# Antibody swaps against a Streptomyces DUF5666 domain-containing protein

Target: MTARQSLTEAVQRAASRAVAQEAPGWLIATVTATYADGTVDIATSRGPVEKVRRLKSYSTPAVGDMVKVDYNSDGNWIVAGSLATS

Starting antibody Fv, numbered sequentially along each chain: VH: QITLKESGPTLVKPTQTLTLTCTFSGFSLGLGRVGISWIRQPPGKALEWLALIFGLDGKTNNPSLKSRLTVTKDTSKNQVVLTMTNMDPVDTATYYCARFVSKIGFGYWGQGTLVTVSS VL: DIQMTQSPSSLSTSVGDRVTITCRASQGVGKHLAWYQQKPGKAPKLLIYEASKLQSGVASRFSGSGSGTDFTFTISSLQPEDVATYFCQQLGYTPLTFGQGTKLEIK

Co-folded model of the target and the binder:
């Protein structure tokens, strides 16, 4: 492996890490708490997130629901809805 | 075939830390909708929910006890562990672990273990 | 926190009678309500979930109704084995909370 090839691979790894940390995305989470103010706590593969807002279409949140969660680079987290169980 | 069983000390002195283990079988915590909860009942009194833990390490504690409670799991051993610090005689209760399912509640319970906090 | 208030606190009635127990939540919980039976020295047993759905293996004489803040649990014809304490529990908001119970006895 040449020195130029090693540098290229290192730059590619650094760029991939930056995109993973800063890019908007989504994940599956479990609702761990529900609150009267309309927010929920969720457990994700990246750790817990507390007091997350939800879309109005997710109208009956329940502890233990599996949910799709959207996030962006500004730190906004939104529960989009629960997965069907049937 | 779903079972849960609590184990740990039955007598604890004030200020000591209580550690209880729930050993379960017949299901896994990998589903996301299934959790293990700790619930206690002082003699002759209402049940009190303590904590809930899910397969994605999602957990939530009763806020009234949040600083005193830690819940952990060991999926390789099918165990969930409750740790409760600074025990007091008012914490004397039967402690249950129970299987939680979203929207249903607690369909399966351990037999419970009475923990007495006394000098 | 949502307080769950059961009524009555105790009840003594005869085999074959219709039994009615109510549960009131301090805030609306939709249909996120369960009913449990507990016999002395035993863990609770789930009877009703989602306010009105009968758990598998539970006798059909048990039923539940209501939504929001007001819920009713009914035993259509009391049997000797139904002597127990009955609890409601809300699952609408955290912390999850239980009613204080209704002790049911036979005259």
């Amino acid at each position: 492996m040449t020195a130029r090839q090693s540098l290229t691979e290192a730059v590619q790894r650094a760029a991939s890490r930056a995109v993973a940390q800063e890019a908007p995305g989504w994940l599956i989470a479990t609702v761990t708490a529900t609150y009267a103010d309309g927010t929920v706590d969720i457990a994700t593969s990246r750790g817990p997130v507390e007091k997350v807002r939800r879309l109005k279409s997710y109208s009956t949140p329940a502890v233990g629901d599996m949910v799709k969660v959207d996030y962006n680079s500004d730190g906004n987290w939104i529960v989009a809805g629960s997965l069907a169980t049937s | 075939q779903i079972t849960l069983k609590e184990s740990g000390p039955t007598l604890v002195k004030p200020t000591q830390t209580l550690t209880l283990t729930c050993t379960f079988s017949g299901f896994s915590l990998g589903l996301g909708r299934v959790g293990i909860s700790w619930i206690r009942q002082p003699p002759g009194k209402a049940l009190e929910w303590l904590a809930l833990i899910f397969g994605l390490d999602g957990k939530t504690n009763n806020p009234s006890l949040k600083s005193r409670l830690t819940v952990t799991k060991d999926t390789s051993k099918n165990q969930v562990v409750l740790t409760m610090t600074n025990m007091d005689p008012v914490d004397t209760a039967t402690y249950y672990c129970a299987r939680f399912v979203s929207k249903i509640g607690f369909g399966y319970w351990g037999q419970g273990t009475l923990v007495t906090v006394s000098s | 926190d949502i307080q769950m208030t059961q009524s009555p606190s105790s009840l003594s009635t005869s085999v074959g009678d219709r039994v009615t127990i109510t549960c009131r939540a301090s805030q609306g919980v939709g249909k996120h309500l369960a009913w449990y039976q507990q016999k002395p020295g035993k863990a609770p047993k789930l009877l009703i979930y989602e306010a009105s759905k009968l758990q598998s293996g539970v006798a059909s004489r048990f039923s539940g109704s209501g939504s929001g803040t007001d819920f009713t649990f009914t035993i259509s014809s009391l049997q000797p084995e139904d002597v127990a304490t009955y609890f409601c529990q809300q699952l609408g908001y955290t912390p999850l909370t239980f009613g204080q119970g209704t002790k049911l006895e036979i005259k």

All structures and changes in binding here are computed, not measured.

## Step 1: heavy F54N, light T94L

Problem: What do heavy F54N and light T94L do to the starting design?

Solution: Predicted binding is greatly reduced. Heavy Phe54 originally covers target Thr30, Thr32, Val63 and Gly64, while light Thr94 hydrogen-bonds to target Thr34. The variant cannot be placed reliably, so blaming the lost ring or hydroxyl is an inference.

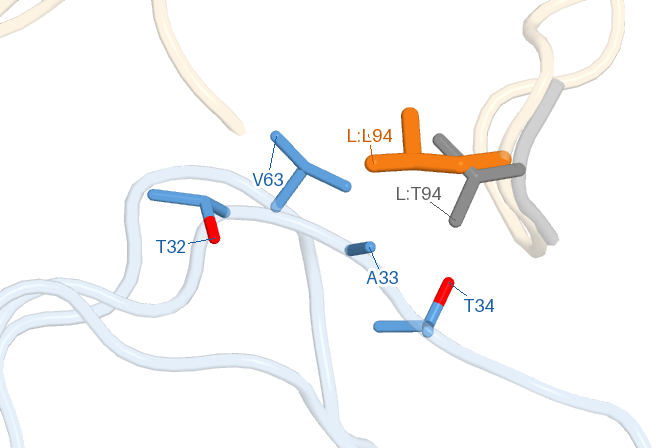
Light T94L is overlaid on the earlier pose near target Ala33 and Thr34, with the old side chain gray, the new orange and the target blue. Only one of the repeated predictions is pictured each time, with dashes for its possible hydrogen bonds; the text follows the consensus of the predictions, so the two can differ.

## Step 2: heavy F100G, light H32Y

Problem: How does the starting design fare with heavy F100G and light H32Y?

Solution: The pair is predicted to be harmful. Heavy Phe100 rests against target Val63, and light His32 grazes target Thr60, Pro61 and Ala62. Glycine may leave a gap, but no dependable pose confirms this.

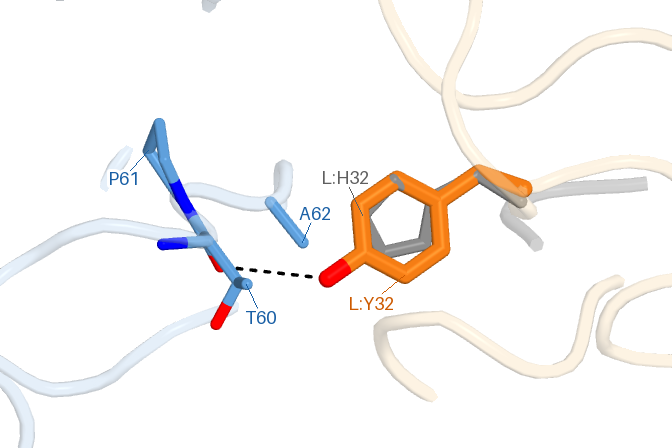
Light H32Y appears beside target Thr60, Pro61 and Ala62.

## Step 3: heavy K103R, light L96F

Problem: What follows from heavy K103R and light L96F?

Solution: Predicted binding is improved, and this becomes the working design. Heavy Arg103 keeps lysine's salt bridge to target Asp65 and contact with Ala62, while its broader charged group adds a hydrogen bond to the target Thr60 backbone. Light Phe96 reaches target Val63, where leucine had no lasting contact. Either swap may contribute.

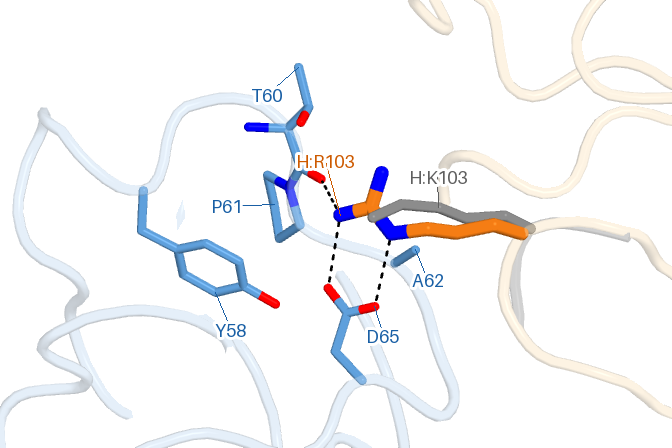
Heavy K103R is shown with target Thr60, Ala62 and Asp65.

## Step 4: heavy G58W, heavy S102M

Problem: What happens with the larger side chains of heavy G58W and S102M?

Solution: They are predicted to be very harmful. Heavy Ser102 hydrogen-bonds to target Asp65 and the backbones of Val63 and Asp65, using a hydroxyl methionine lacks. Tryptophan may crowd target Thr32 and Ala43, which glycine only brushes. Without a trustworthy pose, both explanations are tentative.

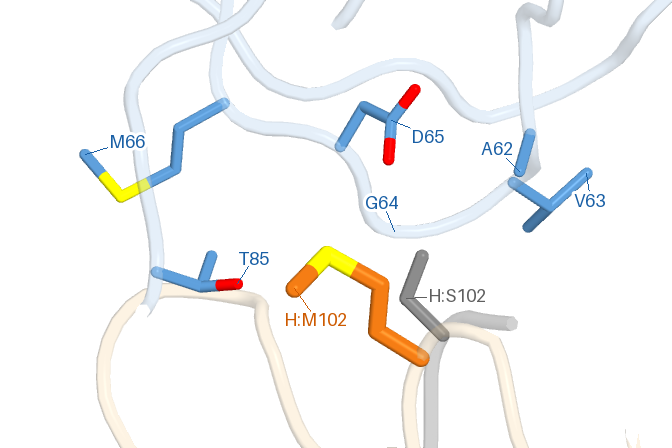
Heavy S102M appears with target Val63, Gly64 and Asp65.

## Step 5: heavy T60S, light T94Q

Problem: How do the polar swaps heavy T60S and light T94Q fare?

Solution: Predicted binding is reduced. Heavy Ser60 trades packing against target Thr32 for a hydrogen bond to its backbone. Light Gln94 still touches target Ala33 but loses both hydrogen bonds to Thr34, a plausible cost.

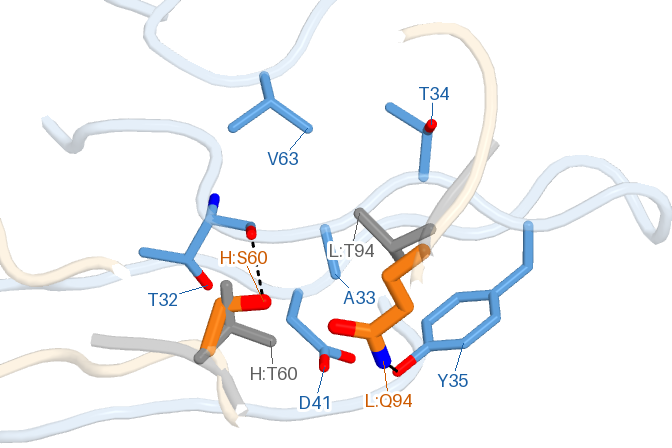
Light T94Q and heavy T60S are drawn with target Thr32, Ala33 and Thr34.

## Step 6: heavy L52F, light T94I

Problem: What comes of heavy L52F with light T94I?

Solution: These swaps are predicted to be harmful. Both new side chains press against target Val63, and heavy Phe52 also meets target Thr32, which heavy Phe54 releases. Light Ile94 loses threonine's hydrogen bonds to target Thr34, and the added nonpolar contact apparently cannot compensate.

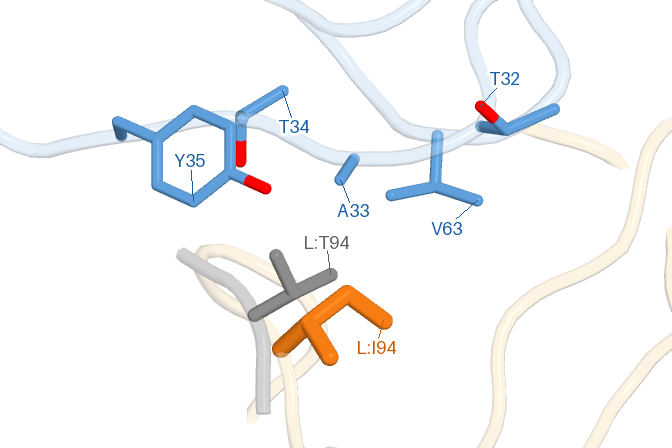
Light T94I is shown with target Ala33, Thr34 and Val63.

## Step 7: heavy R33Y, heavy S102V

Problem: How does the working design respond to heavy R33Y and S102V?

Solution: Predicted binding is sharply reduced. Heavy Tyr33 keeps arginine's contact with target Thr85 and adds Asp65, Met66 and a hydrogen bond to the Leu83 backbone. Heavy Val102 lies against target Val63 through Asp65 without serine's hydrogen bonds, a loss that probably outweighs those gains.

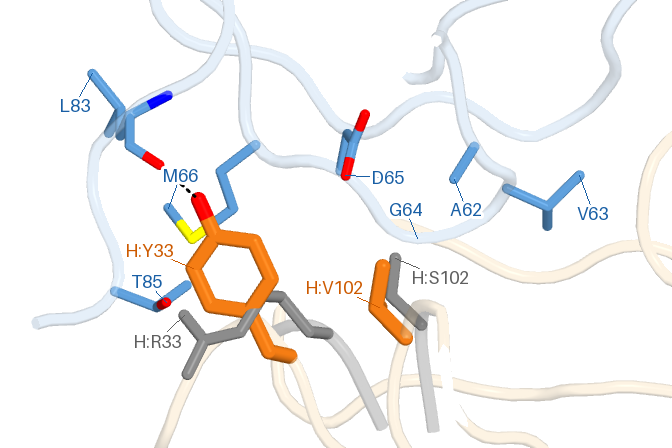
Heavy S102V and R33Y appear with target Val63, Asp65, Met66 and Thr85.

## Step 8: heavy L56G, light H32L

Problem: What is the effect of heavy L56G and light H32L?

Solution: The pair is predicted to be helpful and joins the working design. Heavy Gly56 gives up a marginal contact with target Thr30. Light Leu32 exchanges histidine's hydrogen bond to the target Pro61 backbone for packing against Ala62, whose methyl group may suit a nonpolar neighbor.

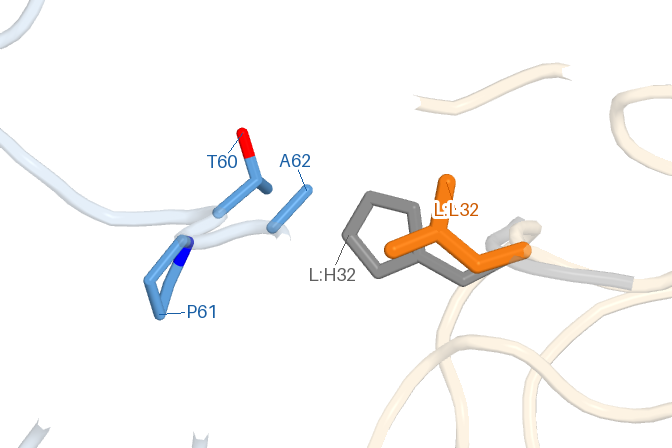
Light H32L is drawn beside target Thr60, Pro61 and Ala62.

## Step 9: heavy F100I, light T94F

Problem: Where do heavy F100I and light T94F lead?

Solution: Predicted binding is reduced. Heavy Ile100 misses target Val63, which phenylalanine reached. Light Phe94 keeps the backbone pairing with target Thr34 but lacks the hydroxyl for the other hydrogen bond. Either loss could matter.

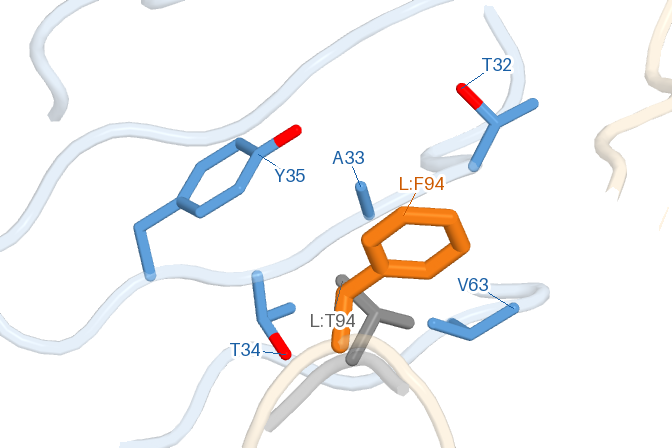
Light T94F appears near target Ala33 and Thr34.

## Step 10: heavy G32K, light T94S

Problem: What results from heavy G32K with light T94S?

Solution: Predicted binding is essentially unchanged, and neither swap is kept. Light Ser94 preserves threonine's contacts with target Ala33 and Thr34, suggesting the hydroxyl is what counts. Heavy Lys32 finds no stable partner where glycine skimmed the target. Its neighbors lose contacts with target Thr30, Gly64 and Met66, while heavy Asp57 gains target Thr44.

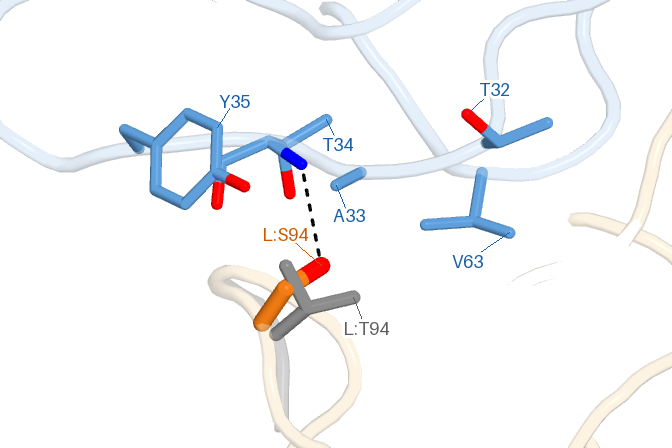
Light T94S is shown beside target Ala33 and Thr34.

## Step 11: heavy G58A, light G30T

Problem: What does replacing glycines through heavy G58A and light G30T do?

Solution: Predicted binding is improved, so both enter the working design. Heavy Ala58 now meets target Thr30, while light Thr30 and Leu32 both gain contact with target Thr60. The glycines made little or no contact, so small side chains plausibly fill spare room.

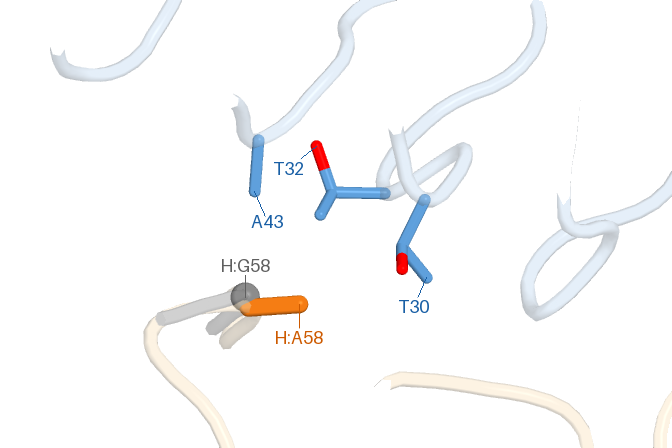
Heavy G58A appears with target Thr30, Thr32 and Ala43.

## Step 12: light L32H, light F96L

Problem: What if light L32H and F96L restore the starting residues?

Solution: The reversal is predicted to be harmful. Light His32 hydrogen-bonds to the target Thr60 and Pro61 backbones instead of packing against Thr60 and Ala62, and light Leu96 loses target Val63. Across this pair, packing seems worth more than the added bonds.

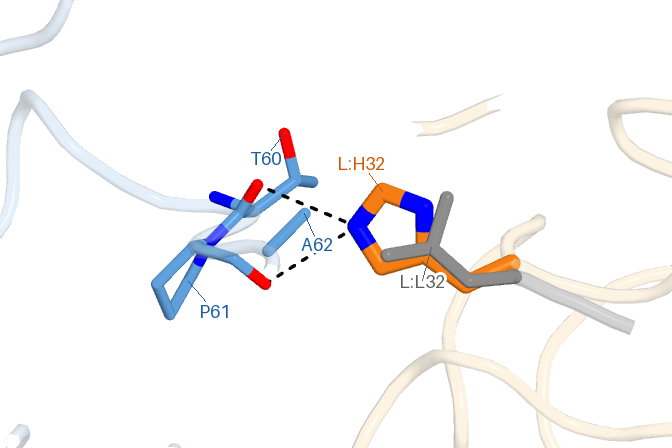
Light L32H is drawn with target Thr60, Pro61 and Ala62.

## Step 13: heavy F100V, heavy S102E

Problem: How do heavy F100V and S102E perform?

Solution: They are predicted to be strongly harmful. Heavy Val100 falls short of target Val63. Heavy Glu102 forfeits serine's hydrogen bonds and brings a negative charge near target Asp65, probably causing repulsion.

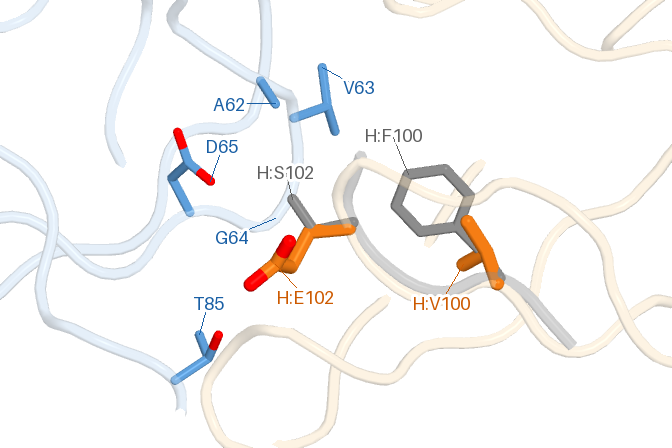
Heavy S102E and F100V appear near target Val63, Gly64 and Asp65.

## Step 14: heavy L52F, heavy S102G

Problem: What happens when heavy L52F accompanies heavy S102G?

Solution: Predicted binding is greatly reduced. Heavy Phe52 sits more snugly against target Val63, but heavy Gly102 loses serine's hydrogen bonds, and heavy Phe54 and Ala58 leave target Thr30. Glycine adds no bulk, which points toward the missing hydroxyl.

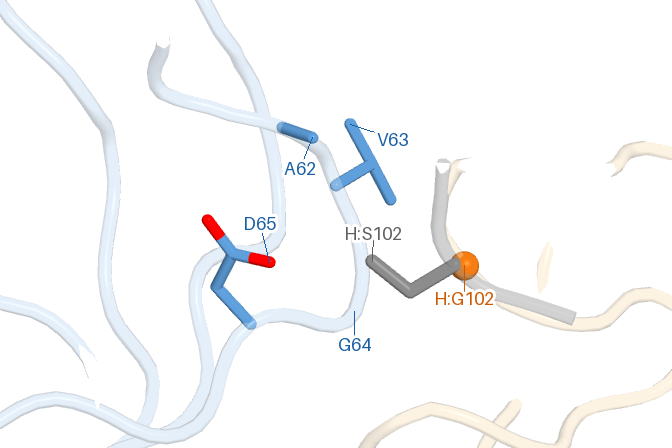
Heavy S102G is shown with target Val63, Gly64 and Asp65.

## Step 15: heavy L31N, light Y93H

Problem: What do heavy L31N and light Y93H bring?

Solution: The pair is predicted to be very harmful. Heavy Asn31 keeps its backbone bond to target Thr30 but loses leucine's nonpolar contact with Met66. Light His93 still touches target Tyr35 and Ala36 and gains a hydrogen bond to Thr34, while light Thr94 loses one. These shifts do not fully explain so large an effect.

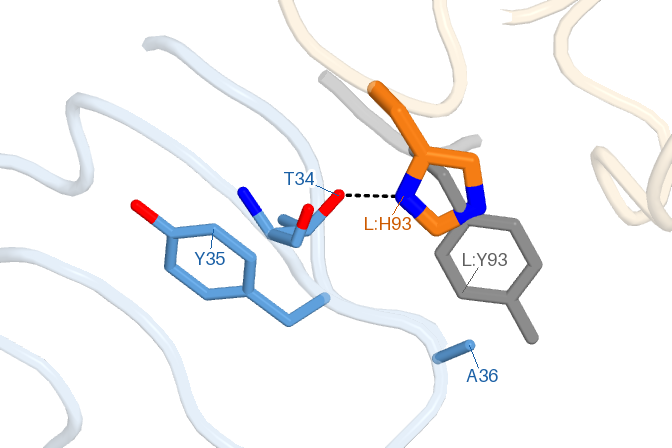
Light Y93H appears beside target Thr34, Tyr35 and Ala36.

## The resulting design

The best design carries heavy L56G, G58A and K103R with light G30T, H32L and L96F. Its predicted binding is greatly improved over the start.

Sequence: VH: QITLKESGPTLVKPTQTLTLTCTFSGFSLGLGRVGISWIRQPPGKALEWLALIFGGDAKTNNPSLKSRLTVTKDTSKNQVVLTMTNMDPVDTATYYCARFVSRIGFGYWGQGTLVTVSS VL: DIQMTQSPSSLSTSVGDRVTITCRASQGVTKLLAWYQQKPGKAPKLLIYEASKLQSGVASRFSGSGSGTDFTFTISSLQPEDVATYFCQQLGYTPFTFGQGTKLEIK

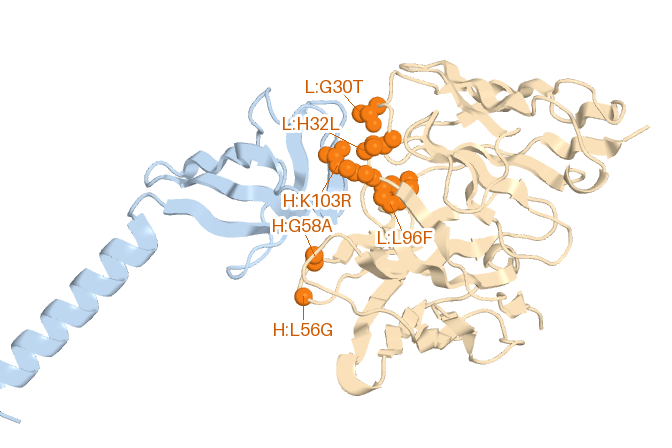
The whole complex shows the target in pale blue, the binder in pale orange and the changed side chains as orange spheres.

## What the predictions favor

Swaps always come in pairs here, so preferences at single positions are inferred. The predictions favor small hydroxyl side chains at two sites: serine at heavy 102 for target Val63 and Asp65, and threonine or serine at light 94 for target Thr34. Heavy Arg103 complements the charge of target Asp65.

They also favor aromatic rings around target Val63, supplied by heavy Phe54, heavy Phe100 and light Phe96. Heavy Leu31 and light Leu32 provide nonpolar cover for target Met66 and Ala62, and light Tyr93 covers target Tyr35 and Ala36. Small side chains suit heavy 58 and light 30.

Avoid removing either hydroxyl, placing negative charge beside target Asp65, or replacing the rings around target Val63 with smaller groups.